Side-chain choices in a minibinder against a bacterial CBS domain-containing protein

Target sequence: MRVEDIMLKDVTSLMIDVTIERFITLCERHGYSALPVVDEEFHLVGLLSESMVIKASIPGYLSLMQSTSFIPDSQQFIKGLSNILHKPVSEIMDKSPTKVYYDDTALHVADVIIKNSLKIVPVVDYDNRLVGIVRRIKLLSLAAKGILEESWK

Starting binder, 69 residues: QEDDAEQVEYVAEAAEGVSGTREEKYAQYRRLYRAMRRLLKRKGLSPAQEEALLDAFEKISKKISLALQ

Backbone model:
């Protein structure tokens, strides 16, 4: 079983100039938690997630993560968010996102998702063009049905 | 202003009409990406105009993603 057999092929992606506000709107409308970012050649150039937006909205977020903290002041979060909403996604996105190739094994992408605690992984071809995404929930669904177990034999 | 509104409509209509060979779809994608990027950088787009551009991009990006299969 290969990544191309389990990936979502009709992928929603972002232009690099799209604002963070529009990323939030698109995610809320469609139930996405992260989206790949592409250039004019359809190359994968980044990945933006809602958690990255939260981190960008809170000065010193990494220090708060050490406390396993709930955000203690929602006014600070709201103000920080308002300061970044107009900015392009390219300012805060992961510019070197973890990715897999369409012909990688399903076991490989499962390993990548587990090791990096990812909800989605972009899938590329050998020209670095976006061809799909693998969702963690898809792998869980296949594993629960015993499908991945058979393909690992 | 009026030019922006016409350009947004043109781009949205062009995104609906993306078709042809893989190479033709890529050429169309590149032209539309550049046009959308120019429009998004302009001041004075209404929220509805930005929405139309984002909807157009969503449609073409899915067509291109599928064409790479």
């Amino acid at each position: 079983m290969r990544v191309e057999d389990i990936m979502l092929k009709d992928v929603t992606s972002l232009m690099i100039d799209v604002t963070i506000e529009r990323f939030i709107t698109l995610c809320e409308r469609h139930g996405y938690s992260a989206l790949p970012v592409v250039d004019e050649e359809f190359h994968l150039v980044g990945l933006l997630s809602e958690s990255m937006v939260i981190k960008a909205s809170i000065p010193g977020y990494l220090s708060l993560m050490q406390s396993t903290s709930f955000i203690p002041d929602s006014q600070q979060f709201i103000k920080g968010l308002s300061n970044i909403l107009h900015k392009p996604v390219s300012e805060i996105m992961d510019k070197s996102p973890t990715k897999v190739y369409y012909d990688d094994t399903a076991l490989h992408v499962a390993d990548v998702i587990i090791k990096n605690s990812l909800k989605i992984v972009p899938v590329v071809d050998y020209d670095n063009r976006l061809v799909g995404i693998v969702r963690r929930i898809k792998l869980l669904s296949l594993a629960a049905k015993g499908i991945l177990e058979e393909s690992w034999k | 202003q009026e030019d922006d509104a016409e350009q947004v409509e043109y781009v949205a209509e062009a995104a609906e009409g993306v078709s042809g060979t893989r190479e033709e779809k890529y050429a169309q994608y590149r032209r539309l990406y550049r046009a959308m990027r120019r429009l998004l950088k302009r001041k004075g787009l209404s929220p509805a105009q930005e929405e139309a551009l984002l909807d157009a991009f969503e449609k073409i990006s899915k067509k291109i993603s599928l064409a790479l299969q």

The site on this CBS domain-containing protein consists mostly of loops. The binder's second helix lies across target Met15 and the acidic stretch from Asp39 to Glu41. Its third helix runs from target Arg22 past Leu14 and Phe42 toward Lys9, and its tail reaches target Val131.

All structures and binding effects here are predicted by computation, not measured. Each design is made from, and compared with, the best one so far, called the template. Residues belong to the binder unless marked as the target's.

Design 1. Following Y33L and R34E, the target is predicted to be bound far worse than by the template. In the template, Tyr33 rests on target Met15 and hydrogen-bonds to the backbone of target Ile16 and Val38, while Arg34 pairs with target Glu40. The variant cannot be placed reliably. Leucine cannot supply those bonds and glutamate probably repels target Glu40, so either replacement could be responsible.

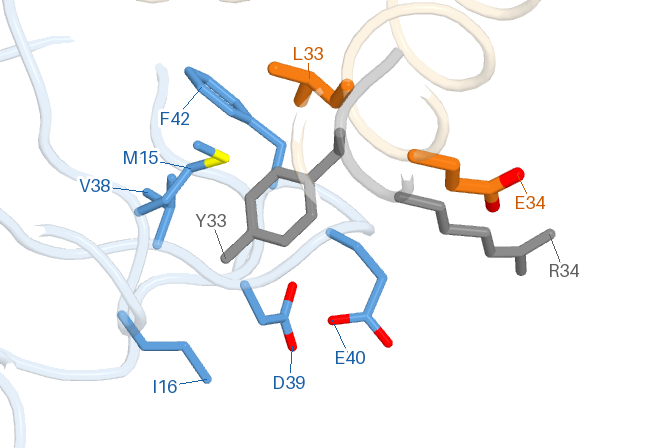
Y33L and R34E near target Met15, Ile16, Val38 and Glu40, with old side chains gray, new ones orange and target residues blue. Only one of the repeated predictions is pictured each time, with dashes for its possible hydrogen bonds; only those that persist from model to model count as bonds in the text.

Design 2. For Y33E with L54K, the computed verdict is strongly detrimental. No dependable binding arrangement emerges. Glutamate puts a charge where the ring lay against target Met15, and lysine brings positive charge where Leu54 touched target Arg22. Both are plausible mismatches.

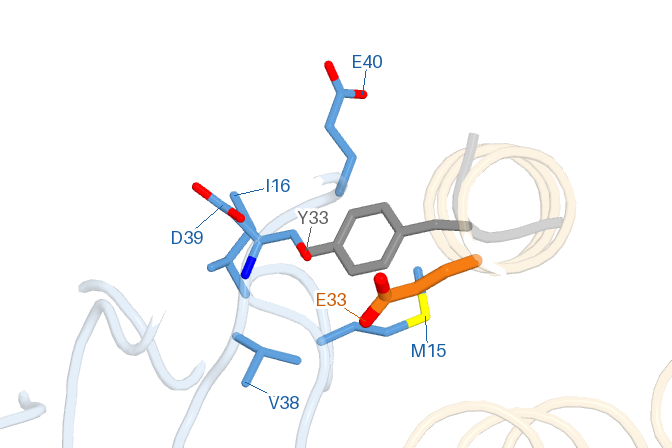
Y33E, with the variant laid onto the template's pose, near target Met15, Val38 and Asp39.

Design 3. Benchmarked against the template, the R34L, P47A and L54K variant ranks far lower for predicted binding. Its placement is uncertain. Pro47 only grazed target Arg22, so likelier causes are removal of the salt bridge to target Glu40 and a lysine facing target Arg22.

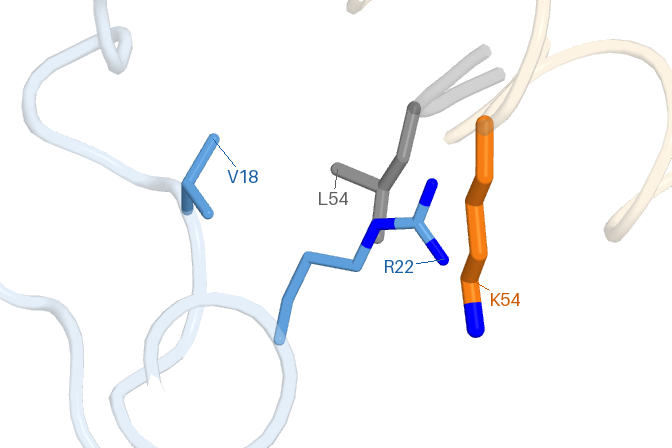
L54K beside target Val18 and Arg22.

Design 4. With R22K, Y26R and R34I, modelled binding shows a large loss relative to the template. Tyr26 lay against target Arg129, and Arg26 now sets a like charge there, which is probably repulsive. Ile34 gives up the salt bridge to target Glu40. Lys22 finds no lasting partner, though Arg22 had only brushed target Asp125.

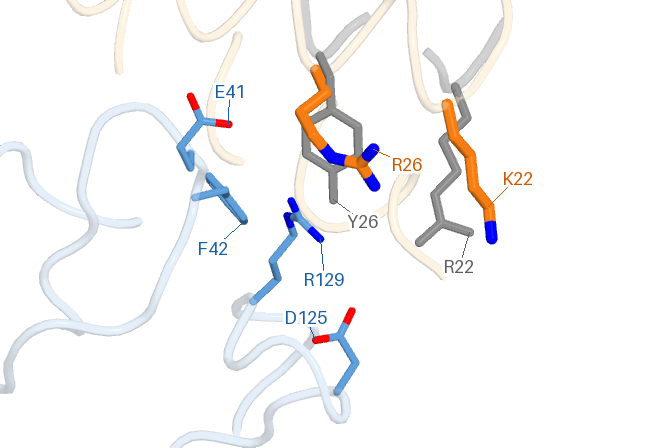
Y26R and R22K near target Phe42, Asp125 and Arg129.

Design 5. Against the target, the L68F form is predicted to perform better than the template. Leu68 touched target Phe42, Arg129 and Val131, whereas Phe68 meets target Met7, Tyr102 and Val131. The larger ring seems to suit this hydrophobic patch. Elsewhere, Glu58 gains salt bridges to target Arg22 and Arg29, and Gln69 loses a hydrogen bond. L68F is carried forward.

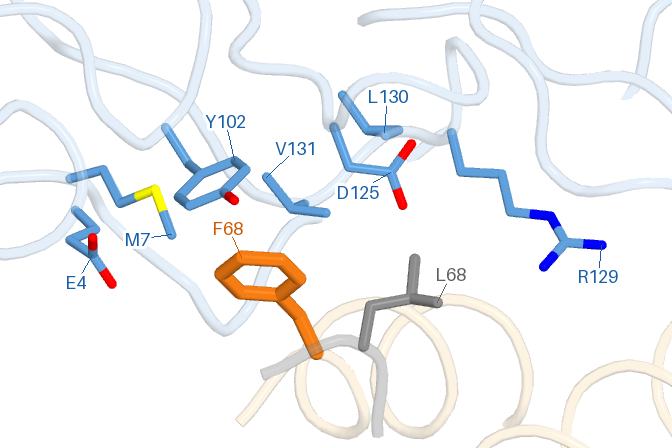
L68F among target Met7, Tyr102, Arg129 and Val131.

Design 6. The expected effect of F57H with I64V is unfavorable. Phe57 covered target Leu14 and Met15; histidine leaves the methionine and bonds to the backbone of target Ser13. Val64 still touches target Phe42. Tyr29 and Tyr33 lose bonds to the backbone of target Asp39 and Ile16, respectively, suggesting a less well seated second helix.

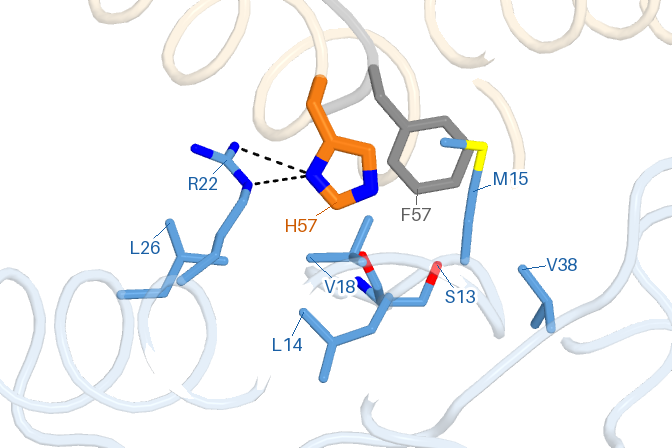
F57H near target Ser13, Leu14 and Met15.

Design 7. After R30Q, R37A and F57P, the target is expected to be bound far more weakly. No trustworthy complex is obtained. The arginines had formed salt bridges with target Glu41 and Asp17, and proline both removes the ring from target Leu14 and Met15 and may disrupt the third helix.

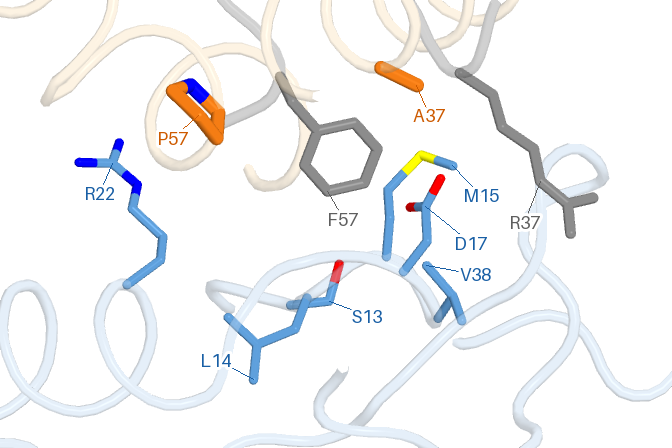
R37A and F57P near target Leu14, Met15 and Asp17.

Design 8. For Y26Q, the predicted verdict is detrimental. Tyrosine rested against target Phe42 and Arg129, while glutamine hydrogen-bonds to target Glu41 and Arg129. This lone replacement suggests that a broad aromatic face is worth more here than added polar bonds, although salt bridges from Asp55 and Glu58 also disappear.

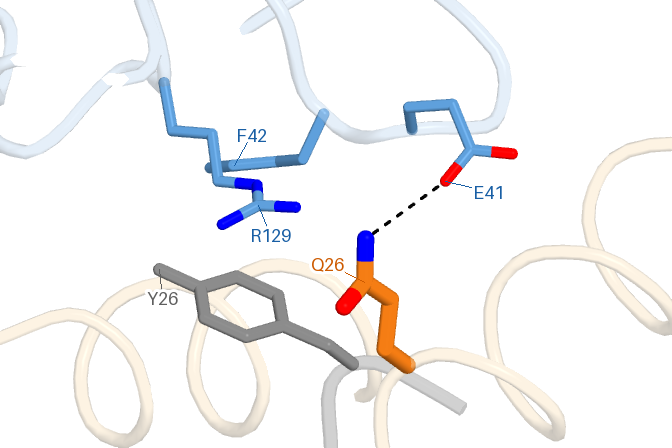
Y26Q beside target Glu41, Phe42 and Arg129.

Design 9. The Y33F, R37K and L66Y variant ranks below the template for computed binding. Lys37 keeps the salt bridge to target Asp17 but leaves target Met15, and Tyr66 stays on target Lys9, adding a bond between backbones. Phe33 preserves the ring contacts but lacks the hydroxyl that bonded to target Ile16 and Val38. That is a likely cost, though it is not tested alone.

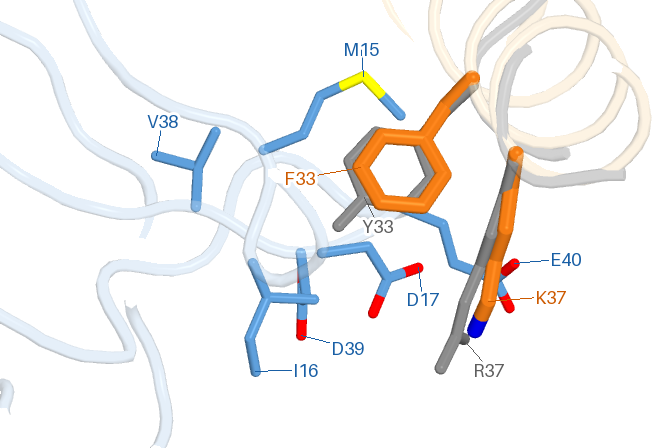
Y33F and R37K near target Met15, Ile16, Asp17 and Val38.

Design 10. With L40F and F57Y, the predicted result is a large loss in binding. Both larger side chains keep target Met15 and reach target Val18, and Tyr57 bonds to the backbone of target Ser13 and Met15. Yet Tyr29 and Tyr33 lose their bonds to target Asp39 and Ile16. Extra bulk may gain local contacts at the expense of the neighboring fit.

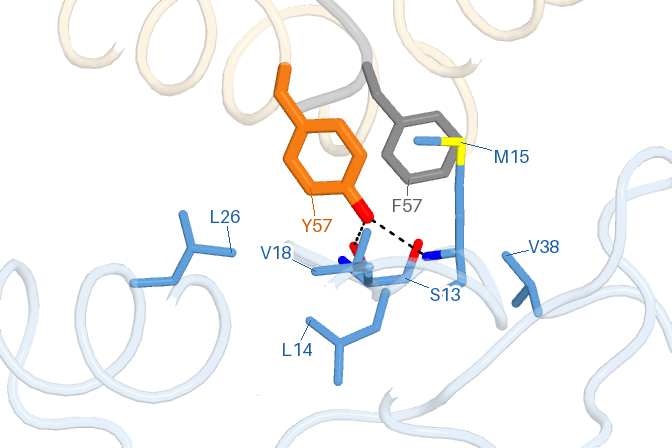
F57Y among target Ser13, Met15, Val18 and Leu26.

Design 11. The Y33N form is modelled to perform far worse than the template. Asparagine retains only the contact with target Glu40, losing target Met15 and Asp39 and the backbone bonds to target Ile16 and Val38. Leu40 and Ser65 lose contacts too. This isolates the importance of Tyr33: a short polar group apparently cannot stand in for a hydroxyl held out on a ring.

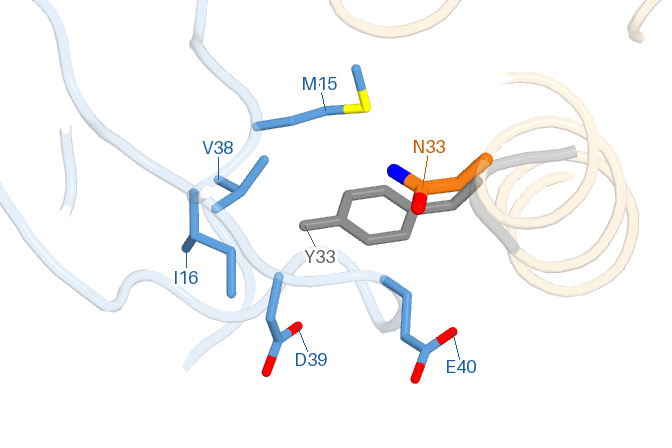
Y33N near target Met15, Ile16, Val38 and Glu40.

Design 12. The computed effect of Y26R with F57H is strongly unfavorable. Arg26 holds no stable contact where tyrosine met target Phe42 and Arg129, and His57 trades target Met15 for target Ser13 and Leu26. The binder shifts, and Arg22 loses its salt bridge to target Asp125. Losing the ring at position 26 probably contributes, as design 8 suggests.

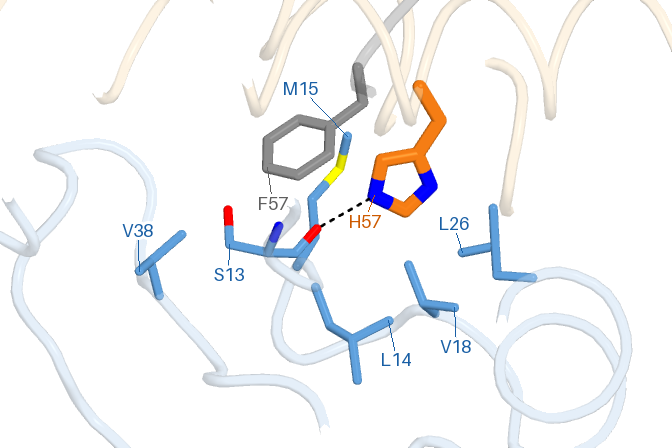
F57H near target Ser13, Leu14, Met15 and Leu26.

Design 13. For R22F with Y29H, the modelled verdict is severely detrimental. Phe22 leans on target Arg129 in place of the salt bridge to target Asp125. His29 keeps tyrosine's contacts with target Glu40 and Phe42, but the backbone bond moves from target Asp39 to Glu40. Glu58 also loses its salt bridges, so weaker charge pairing may explain part of the drop.

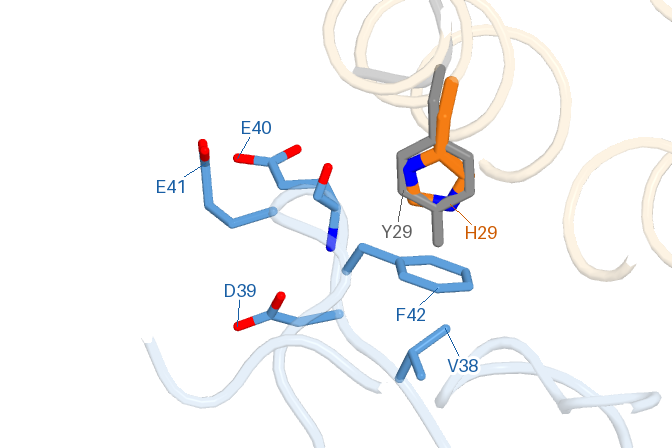
Y29H beside target Asp39, Glu40 and Phe42.

Design 14. Following Y29H, K62R and I64V, the target is predicted to be bound better than by the template. His29 behaves as in design 13, and Val64 stays on target Phe42. Where Lys62 simply touched target Asp10 and Thr12, Arg62 forms a salt bridge with that aspartate, and Ser61 gains a bond to the backbone of target Ser13. These links may help, but no single replacement can take the credit. All three are carried forward.

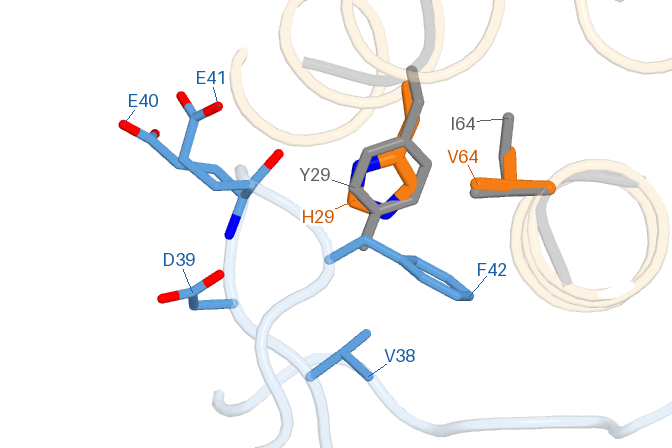
Y29H and I64V near target Asp39, Glu40 and Phe42.

Design 15. Compared with the template, the R37M and E58D variant ranks far lower for predicted binding. Met37 still touches target Asp17 but cannot pair with its charge, and it leaves target Met15. Asp58 hydrogen-bonds to target Thr12, which glutamate only touched, while Ser61 loses target Ser13. The missing salt bridge is a plausible cause.

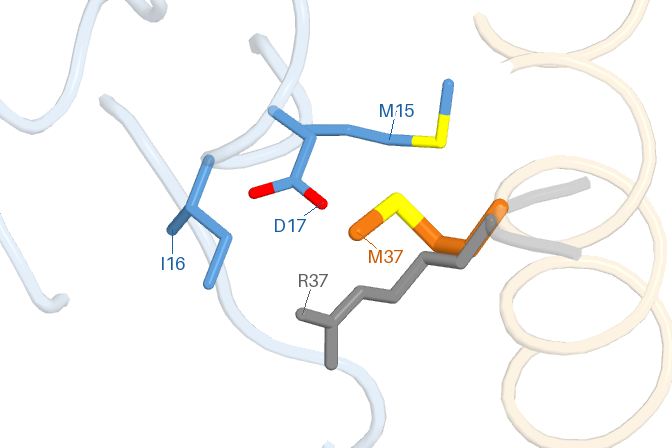
R37M beside target Met15, Ile16 and Asp17.

Design 16. With S65A and F68L, computed binding shows a loss relative to the template. Alanine stays on target Phe42 but lacks serine's bond to the backbone of target Lys9. Leu68 keeps target Tyr102 and Val131 but no longer reaches target Met7, consistent with the preference for phenylalanine in design 5.

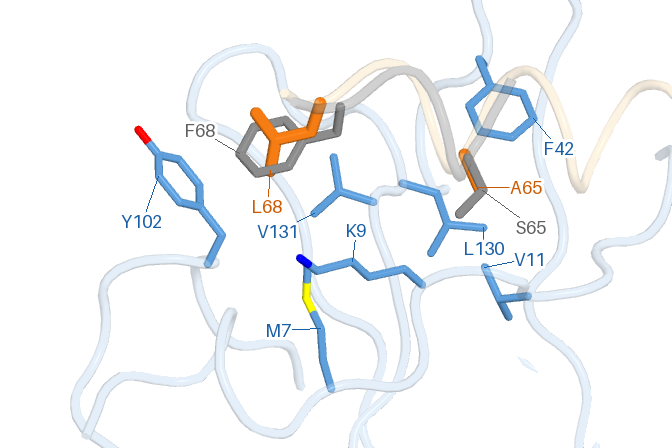
S65A and F68L near target Met7, Lys9, Phe42, Tyr102 and Val131.

Design 17. The L54Y and F57H form is expected to perform better than the template. Tyr54 keeps leucine's contact with target Arg22 and adds target Val18, while Glu51 switches its salt bridge from target Arg29 to target Arg22. Unlike in designs 6 and 12, His57 stays on both target Leu14 and Met15, so its value seems to depend on its surroundings. Both replacements enter the template.

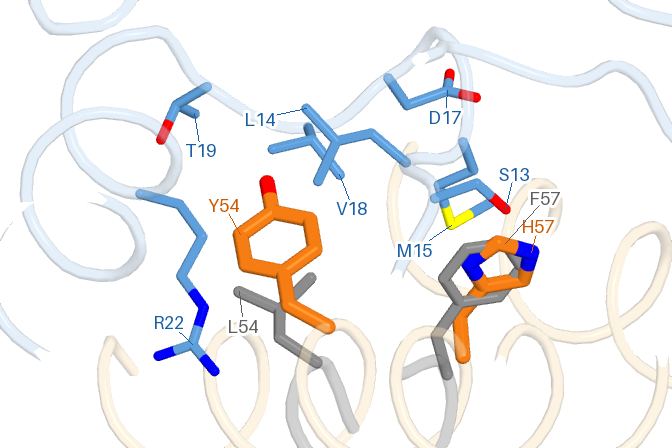
F57H and L54Y among target Leu14, Met15, Val18 and Arg22.

Design 18. The predicted effect of R22F with K59I is unfavorable. Position 59 has no lasting target contact before or after. Phe22 again exchanges the salt bridge to target Asp125 for contact with target Arg129, which suggests that the charge pair is the more useful interaction.

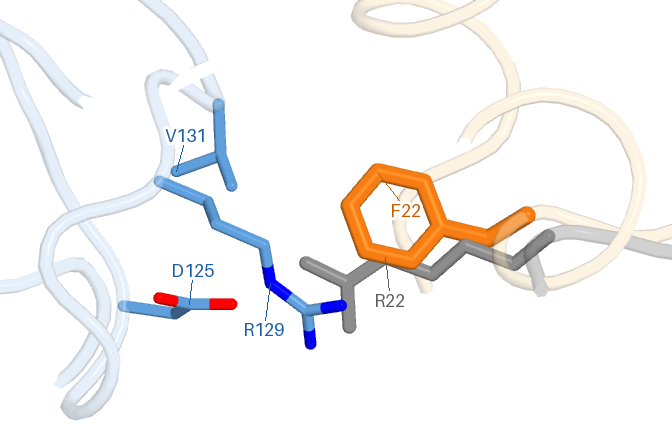
R22F near target Asp125 and Arg129.

Design 19. After M36I, Y54L and L66K, the target is predicted to be bound about as well as by the template, which is retained. Ile36 takes over methionine's contact with target Met15. Leu54 keeps target Arg22 but loses target Val18. Lys66 stays on target Asp10 and swaps packing against target Lys9 for a bond between backbones. The changes may each be small, or they may offset one another.

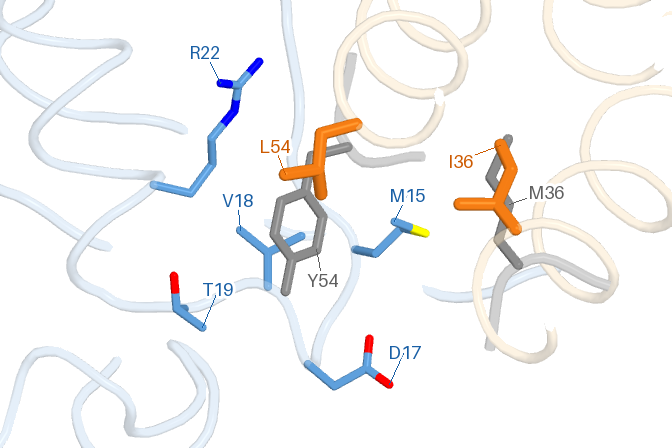
Y54L and M36I near target Met15, Val18 and Arg22.

The best overall is design 17, which carries Y29H, L54Y, F57H, K62R, I64V and L68F. It is predicted to bind far better than the starting binder, and its interface is modelled with confidence.

Final sequence: QEDDAEQVEYVAEAAEGVSGTREEKYAQHRRLYRAMRRLLKRKGLSPAQEEALYDAHEKISRKVSLAFQ

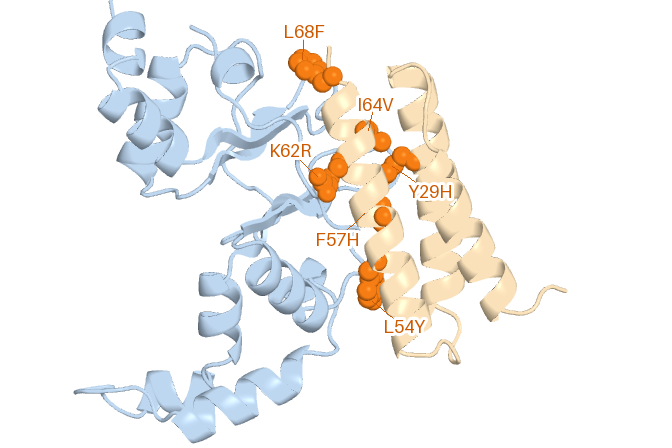
The whole final complex, with the target pale blue, the binder pale orange and side chains that differ from the start as orange spheres.

The predictions favor a binder anchored by rings. Position 33 is best served by tyrosine, which covers target Met15 while bonding to the backbone of target Ile16 and Val38. Single replacements also support tyrosine at 26, against target Phe42 and Arg129, and phenylalanine at 68, against target Met7, Tyr102 and Val131. Hydrophobic side chains at 36 and 40 complete the cover of target Met15.

Around these contacts, the predictions favor arginines at 22, 30, 34 and 37, facing target Asp125, Glu41, Glu40 and Asp17, respectively, although this evidence comes from combined replacements. Position 54 accepts leucine or tyrosine. Histidines at 29 and 57, arginine at 62 and valine at 64 are supported only in particular combinations.

The predictions disfavor removing the ring at 26 or 33, placing positive charge at 26 or 54 beside target arginines, giving up the salt bridges to the acidic loops, putting proline at 57, and enlarging 40 and 57 together. New contacts appear to pay only when Tyr33 keeps its hold on the target backbone.